Side-chain requirements for a nanobody against a Terrabacteria methyltransferase

The site on this methyltransferase from the Terrabacteria group posed a problem of mixed chemistry. Its strands offered aromatic and aliphatic side chains, while the neighbouring loops interspersed acids with lysines. A binder therefore had to cover nonpolar surface while accommodating both signs of charge. All structures and binding outcomes described here were computed, and none came from an experiment.

Target sequence, possibly a single domain of the enzyme: MNNKILIRLYIPLIEEEYDIFIPINKRVGTIKQLLEKCISEQNDNGYVLAEDTNLYSKETGKVYDVQLLVKDTDLKNGSRVVLL

Starting nanobody: QVQLVESGGGLVQAGGSLRLSCAASGSIFRIQYMGWYRQAPGKQREVVATSFEGVDTEYADSVKGRFTISRDNDKNTVDLQMNNLKPEDTADYYCRAIVRRGRNRPKDYWGQGTQVTVSS

Structure prediction before any mutation:
Amino acid sequence: MNNKILIRLYIPLIEEEYDIFIPINKRVGTIKQLLEKCISEQNDNGYVLAEDTNLYSKETGKVYDVQLLVKDTDLKNGSRVVLL
Amino acid sequence: QVQLVESGGGLVQAGGSLRLSCAASGSIFRIQYMGWYRQAPGKQREVVATSFEGVDTEYADSVKGRFTISRDNDKNTVDLQMNNLKPEDTADYYCRAIVRRGRNRPKDYWGQGTQVTVSS
Repeated sequence: MNNKILIRLYIPLIEEEYDIFIPINKRVGTIKQLLEKCISEQNDNGYVLAEDTNLYSKETGKVYDVQLLVKDTDLKNGSRVVLL
Repeated sequence: QVQLVESGGGLVQAGGSLRLSCAASGSIFRIQYMGWYRQAPGKQREVVATSFEGVDTEYADSVKGRFTISRDNDKNTVDLQMNNLKPEDTADYYCRAIVRRGRNRPKDYWGQGTQVTVSS
């Protein structure tokens, strides 16, 4: 049984798309913070994401609750997600 | 303050077409998402089509090939072209937008809805 899933993350602010493995046993909020940190470090030219970003389902526009574990959401391998 | 207003709903025969429009007005710097949702009597609201800025549009399986979402950034509108309508498409249709008002965080807005009735 895998404890990670592969998602496709799009970030409109920087117009970038990433294929990323995320652990299913972590909270969505923790994953969001880690993603934001990695993106900020890769963009050392001063790009900063807004403080109140959300993860959204690309297909439905659903906002993912930061307090839920990834495994308790409908996120799965191949999920398309937008960070904005 | 941002306001969304839907228009174009009405009564149409099965096989016919309607074009819904949603206009956003107010303090708008950038619209980052516009989408259409619908709610039939006795059912939960469901997504019809989504349009995040800079991303390909998405459609519910039940409407693929029949419905087309399109945006006009100059007019801050999103339209839903609905072709080959079926009685199952009868619902209240709602516009949703995620709107950035200047440097502020984006906020989620909903329209009041427009009724579509498809008769057989």

Residues were numbered sequentially along each chain, without an antibody numbering scheme. In the starting model, the binder's CDR2 lay against the target's strands and the loop from Lys58 to Gly61, with CDR1, CDR3 and the framework adding contacts. Each variant was built on, and compared with, the best design up to that point, called the working design.

Variant 1. The prediction for F52L was that it weakened binding. The binder's Phe52, in CDR2, had rested against target Tyr56, Lys58, Gly61, Val82 and Leu84. With leucine, no reliable complex was obtained. Leucine is also hydrophobic, so the patch probably required the breadth or flatness of a ring. The starting sequence remained the working design.

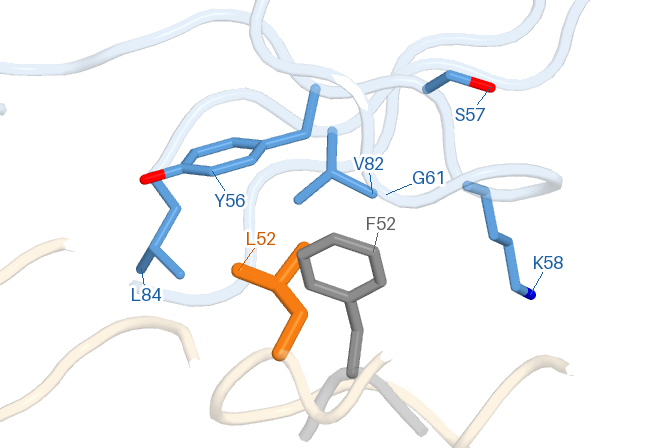
F52L near target Tyr56, Lys58, Val82 and Leu84, with the old side chain in gray, the new one in orange and target residues in blue. Only one of the repeated predictions is pictured each time, with dashes for its possible hydrogen bonds; the text goes by what most predictions agree on, which may be fewer bonds.

Variant 2. When G54R, N104R and R105Y were introduced, the model indicated much tighter binding. In CDR2, Gly54 had made a backbone hydrogen bond to target Tyr10. Arg54 instead lay against target Pro12 and formed a salt bridge with Glu15, and the binder's Val55 also reached Pro12. In CDR3, Arg104 only grazed target Asp52, where asparagine had made no stable contact. Tyr105 still leaned on Asp52 but exchanged the arginine's salt bridge for a backbone hydrogen bond. The gain could not be apportioned from this variant, which became the working design.

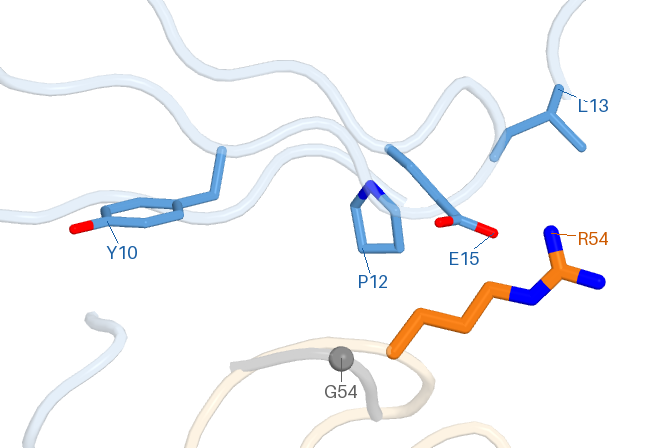
G54R beside target Tyr10, Pro12 and Glu15.

Variant 3. For the variant with Y33M, E53S and I98F, binding was expected to be far weaker than the working design's. The binder's Tyr33 (CDR1) had covered target Gly61, its Glu53 (CDR2) had brushed Pro12, and its Ile98 (CDR3) had met Tyr56. No dependable pose emerged, the cause could not be assigned to one edit, and all were discarded.

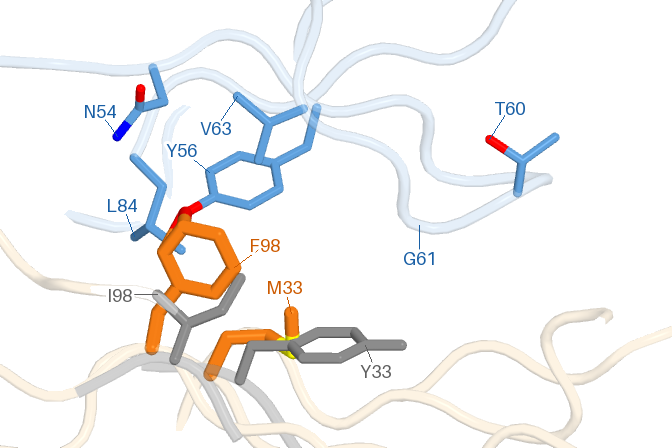
I98F and Y33M near target Tyr56, Gly61 and Leu84.

Variant 4. With I98F alone, the nanobody was predicted to bind far more weakly than the working design. This edit was sufficient to leave the complex without a credible pose. Isoleucine had fitted against target Tyr56, and a longer, rigid ring may have been too bulky for that space. Ile98 was retained.

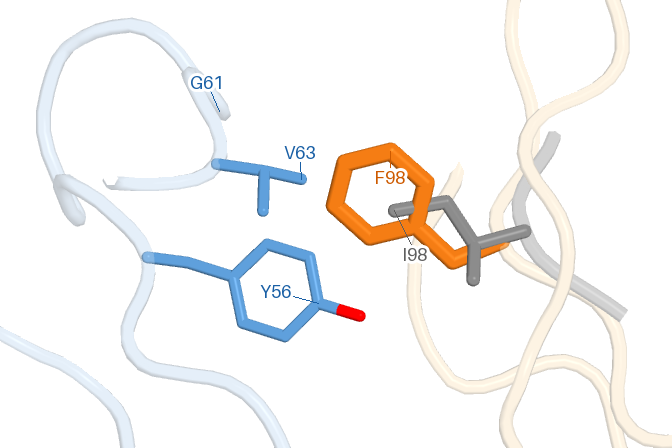
I98F beside target Tyr56, Gly61 and Val63.

Variant 5. The calculation suggested that Y105R greatly weakened binding. The restored arginine touched target Asp52 but made neither the tyrosine's backbone hydrogen bond nor the original salt bridge, and the binder's Val55 lost target Pro12. This reversal showed that Tyr105 mattered in the working design, perhaps by setting the position of CDR3 better than a flexible cation could. Tyrosine was kept.

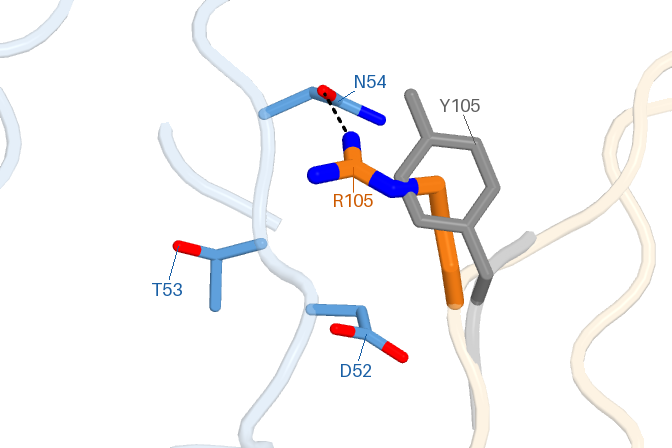
Y105R beside target Asp52, Thr53 and Asn54.

Variant 6. Introducing R54F, R103V and R104N gave much looser predicted binding. The binder's Phe54 still contacted target Pro12 and Glu15 but could not form the salt bridge. In CDR3, Val103 lost the arginine's glancing contacts with target Val48 and Glu51, while Asn104 grazed Glu51 in place of Asp52. Removing positive charge opposite acidic residues was a plausible cause, although no edit was isolated. None was adopted.

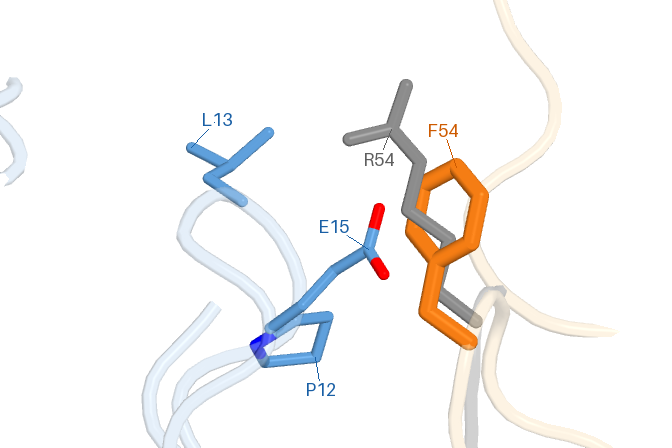
R54F beside target Pro12, Leu13 and Glu15.

Variant 7. For the combination of T50P, F52Y and E53S, all in CDR2, expected binding fell far below the working design's. The binder's Thr50 had hydrogen-bonded to the backbone of target Lys58 and rested on Thr60. Proline removed its hydroxyl and may have distorted the strand, while Tyr52 added a polar group to a largely nonpolar contact, and Ser53 replaced a marginal contact with target Pro12. No trustworthy pose was available to separate these effects, and the variant was set aside.

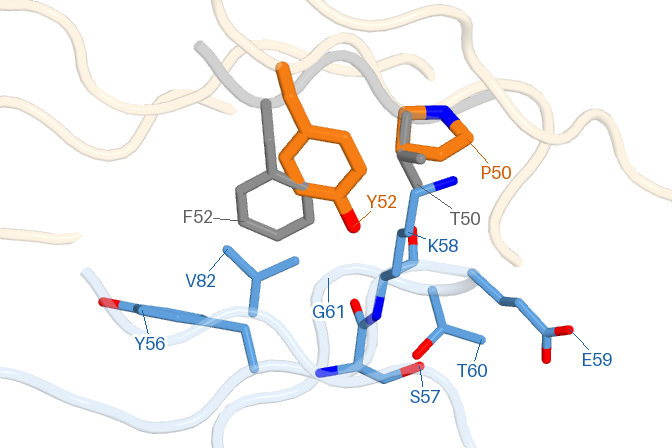
F52Y and T50P laid onto the earlier design's pose, near target Tyr56, Lys58, Thr60 and Val82.

Variant 8. Made singly, E53S was expected to bind the target more weakly than the working design. Serine grazed target Tyr10 where glutamate had grazed Pro12, but the larger changes lay elsewhere. The binder's Arg54 and Val55 both left target Pro12, and Val55 also left Lys58. In exchange, the binder's Asp56 gained contact with target Tyr10 and a salt bridge to Lys58, and its Arg104 settled on Asp52. Glu53 may thus have helped to position CDR2, and it was retained.

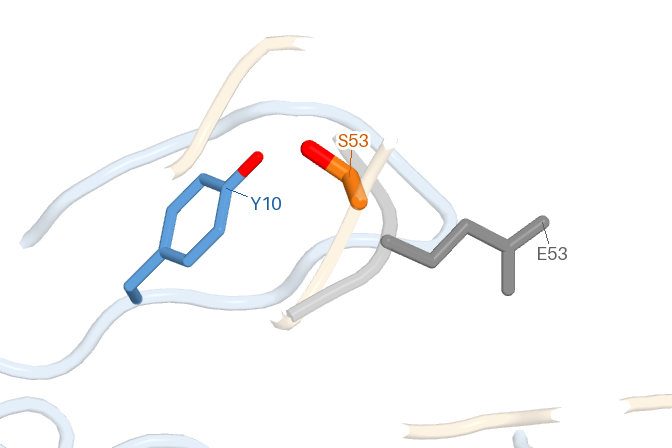
E53S beside target Tyr10.

Variant 9. The forecast for F52D was a large loss of binding. No reliable pose replaced the phenylalanine's contacts. Although target Lys58 offered a possible charge partner, aspartate was short and would probably have been costly to bury beside Val82 and Leu84. The edit was dropped.

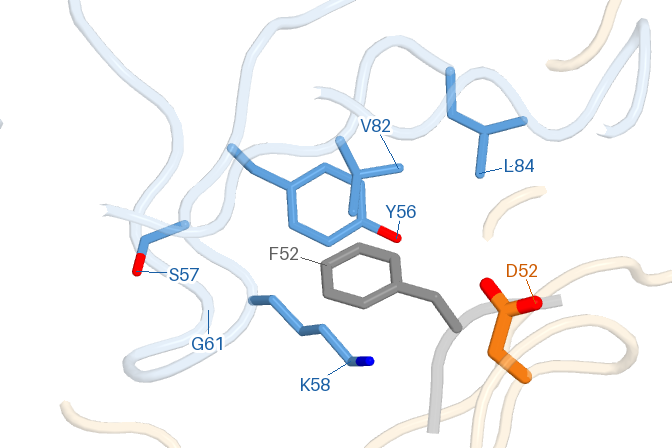
F52D near target Tyr56, Lys58, Val82 and Leu84.

Variant 10. When F52G was introduced, modelled binding became far looser. The complex again could not be placed with confidence. Removing the side chain presumably left the patch around target Tyr56 and Val82 uncovered and made CDR2 more flexible. Phe52 stayed.

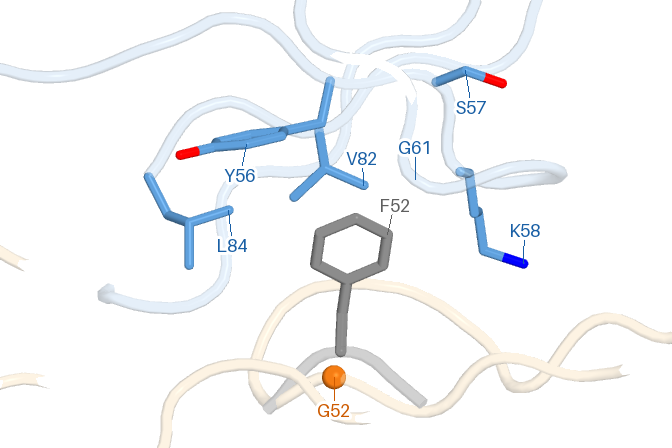
F52G laid onto the earlier design's pose, near target Tyr56, Lys58, Val82 and Leu84.

Variant 11. For R100N, binding was predicted to be much weaker than the working design's. The binder's Arg100, in CDR3, had only lightly touched target Ala50, Asp52, Thr53 and Leu84, yet with asparagine, which held no stable contact, the pose shifted. The binder's Ile98 gained target Leu84 and its Tyr105 gained Ala50, but its Arg54 and Val55 lost Pro12 and its Glu58 no longer lay against Lys58. Arginine's reach or charge may have steadied the whole orientation, and it was kept.

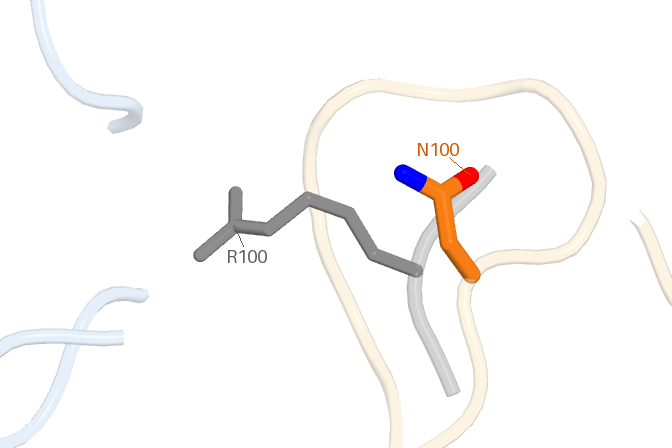
R100N with the old binder laid onto the new pose, and no target residue close enough to be drawn.

Variant 12. With Y33M, F52Y and Y105R together, the nanobody was expected to bind far less tightly. The edits altered the binder's contacts with target Gly61, the Tyr56 patch and Asp52, and no convincing pose resulted. Y105R had been harmful by itself, so the outcome did not establish whether Met33 or Tyr52 was tolerable. The working design was unchanged.

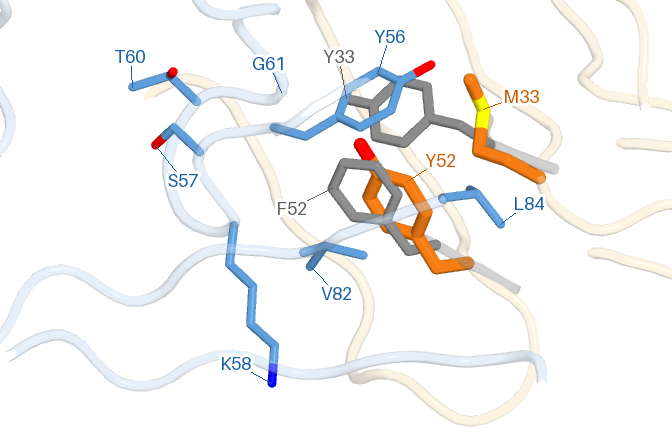
F52Y and Y33M near target Tyr56, Lys58, Gly61 and Val82.

Variant 13. The model implied that R100H sharply weakened binding. No dependable complex was found. Histidine is shorter than arginine and mostly uncharged at neutral pH, so it probably could not reproduce the approach to target Asp52 and its neighbours. The edit was not carried forward.

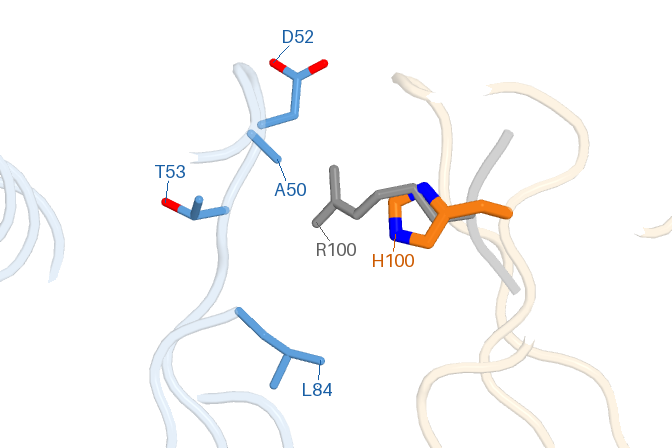
R100H laid onto the earlier design's pose, near target Ala50, Asp52, Thr53 and Leu84.

Variant 14. Introducing Q32Y, T50R and V55W led to much looser computed binding. The binder's Gln32 (CDR1) had contacted target Leu84, its Thr50 had held the Lys58 backbone, and its Val55 had sat among Tyr10, Pro12 and Lys58. Every replacement was larger, making crowding a reasonable explanation, but without a credible pose it remained conjecture. All were discarded.

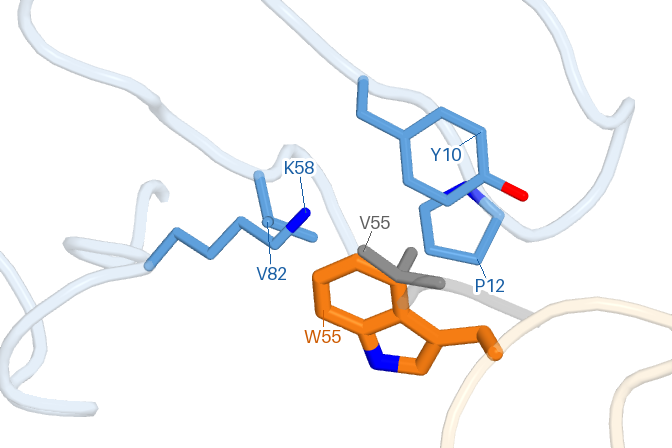
V55W near target Tyr10, Pro12, Lys58 and Val82.

Variant 15. For the variant with Y33H, R54E and D56N, predicted binding was far below the working design's. Glu54 put an acid where the binder had paired with target Glu15, His33 reduced the ring over target Gly61, and Asn56 removed a negative charge that had just reached target Lys58. Repulsion may have contributed, but the pose was too uncertain to tell. The edits were not kept.

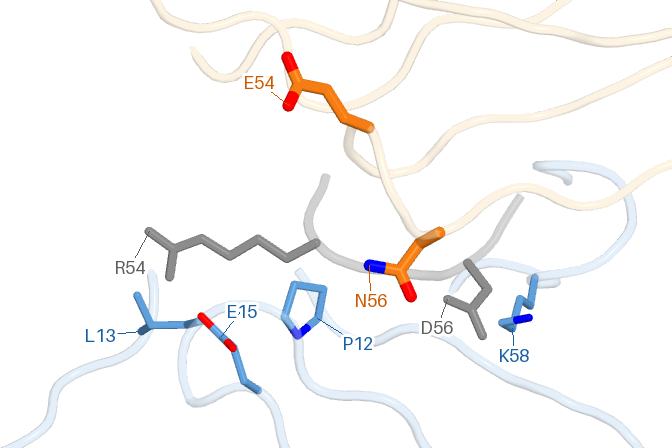
R54E and D56N laid onto the earlier design's pose, near target Pro12, Glu15 and Lys58.

Variant 16. The R100S variant was expected to bind far more weakly than the working design. Serine made no lasting contact in place of the arginine's light ones. The binder's Tyr33 also lost target Gly61, and its Arg54 and Val55 lost Pro12. As with asparagine and histidine, a shorter, essentially neutral side chain seemed unable to hold the binder in position. Arg100 remained.

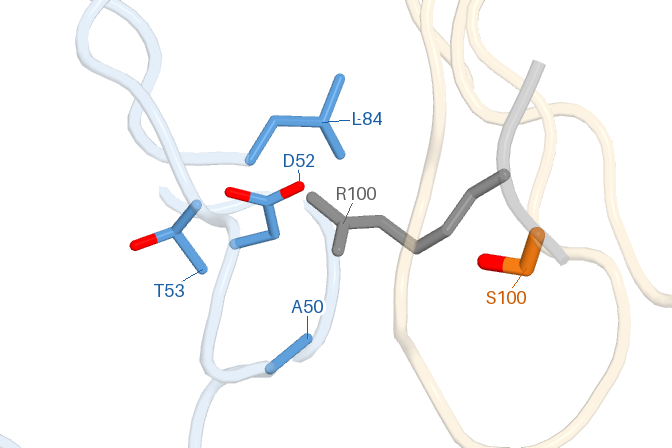
R100S near target Ala50, Asp52, Thr53 and Leu84.

Variant 17. The prediction for E58D was that it strengthened binding. The binder's Glu58, in CDR2, had formed salt bridges with target Lys58 and Arg80 while lying close to the like-charged Glu59. Aspartate preserved both the bridges and that proximity, but no longer packed against Lys58. The binder's Asp56 gained a salt bridge to target Lys58, and its Glu53 reached Leu84. The shorter acid may have let the neighbouring residues seat better. This variant became the working design.

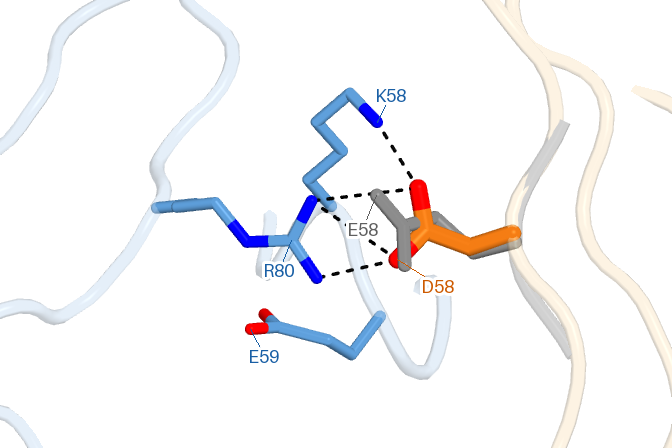
E58D beside target Lys58, Glu59 and Arg80.

Variant 18. When F52L was introduced into this working design, modelled binding was far looser. The binder's Phe52 had been covering target Tyr56, Lys58, Gly61 and Val82, and leucine again yielded no reliable pose. The added polar contacts apparently could not substitute for the ring, and Phe52 was retained.

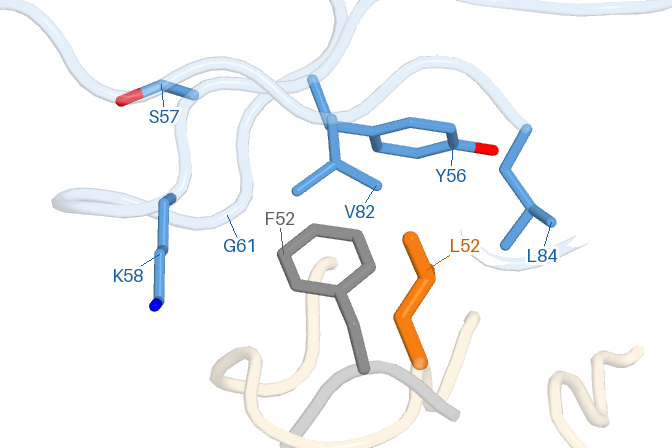
F52L near target Tyr56, Lys58, Gly61 and Val82.

The best design overall was variant 17, which carried G54R, E58D, N104R and R105Y. It had a confidently modelled interface and was predicted to bind far better than the starting nanobody.

Final sequence: QVQLVESGGGLVQAGGSLRLSCAASGSIFRIQYMGWYRQAPGKQREVVATSFERVDTDYADSVKGRFTISRDNDKNTVDLQMNNLKPEDTADYYCRAIVRRGRRYPKDYWGQGTQVTVSS

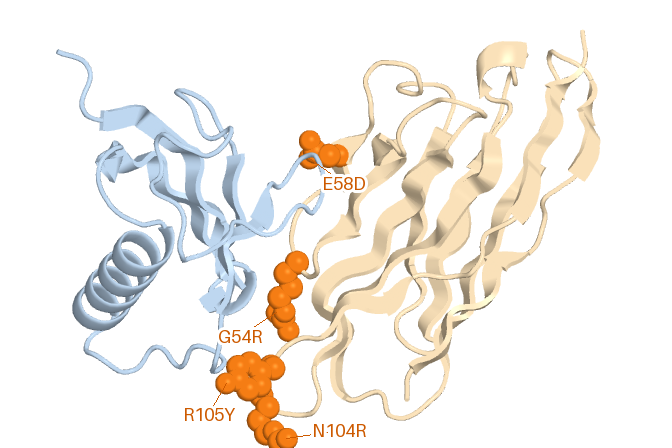
The final complex, with the target in pale blue, the binder in pale orange and side chains that differ from the start as orange spheres.

At the centre of the site, the predictions favored phenylalanine at binder position 52 over target Tyr56 and Val82, and the compact Ile98 against Tyr56. The target's Lys58 to Gly61 loop offered backbone hydrogen bonds to the binder's Tyr37, Thr50, Asp56 and Arg96, although their individual worth was not tested.

Around this centre, the predictions favored matching local charge. Binder aspartates at 56 and 58 paired with target Lys58, the latter also with Arg80, and Arg54 faced target Glu15, though its contribution was never isolated. In CDR3, they favored Tyr105 against target Asp52, and the long, cationic Arg100, which in the final model hydrogen-bonded to the backbone of target Glu51, Asp52 and Leu84. The binder's Arg103 likewise engaged the backbone of target Leu49 and Glu51.

The predictions argued against leucine, aspartate or glycine at binder position 52, phenylalanine at 98, shorter residues at 100, serine at 53 and arginine at 105. Several unfavorable single edits also separated CDR2 from target Pro12, so designs that preserved this contact, including its indirect support from lightly contacting residues, were favored.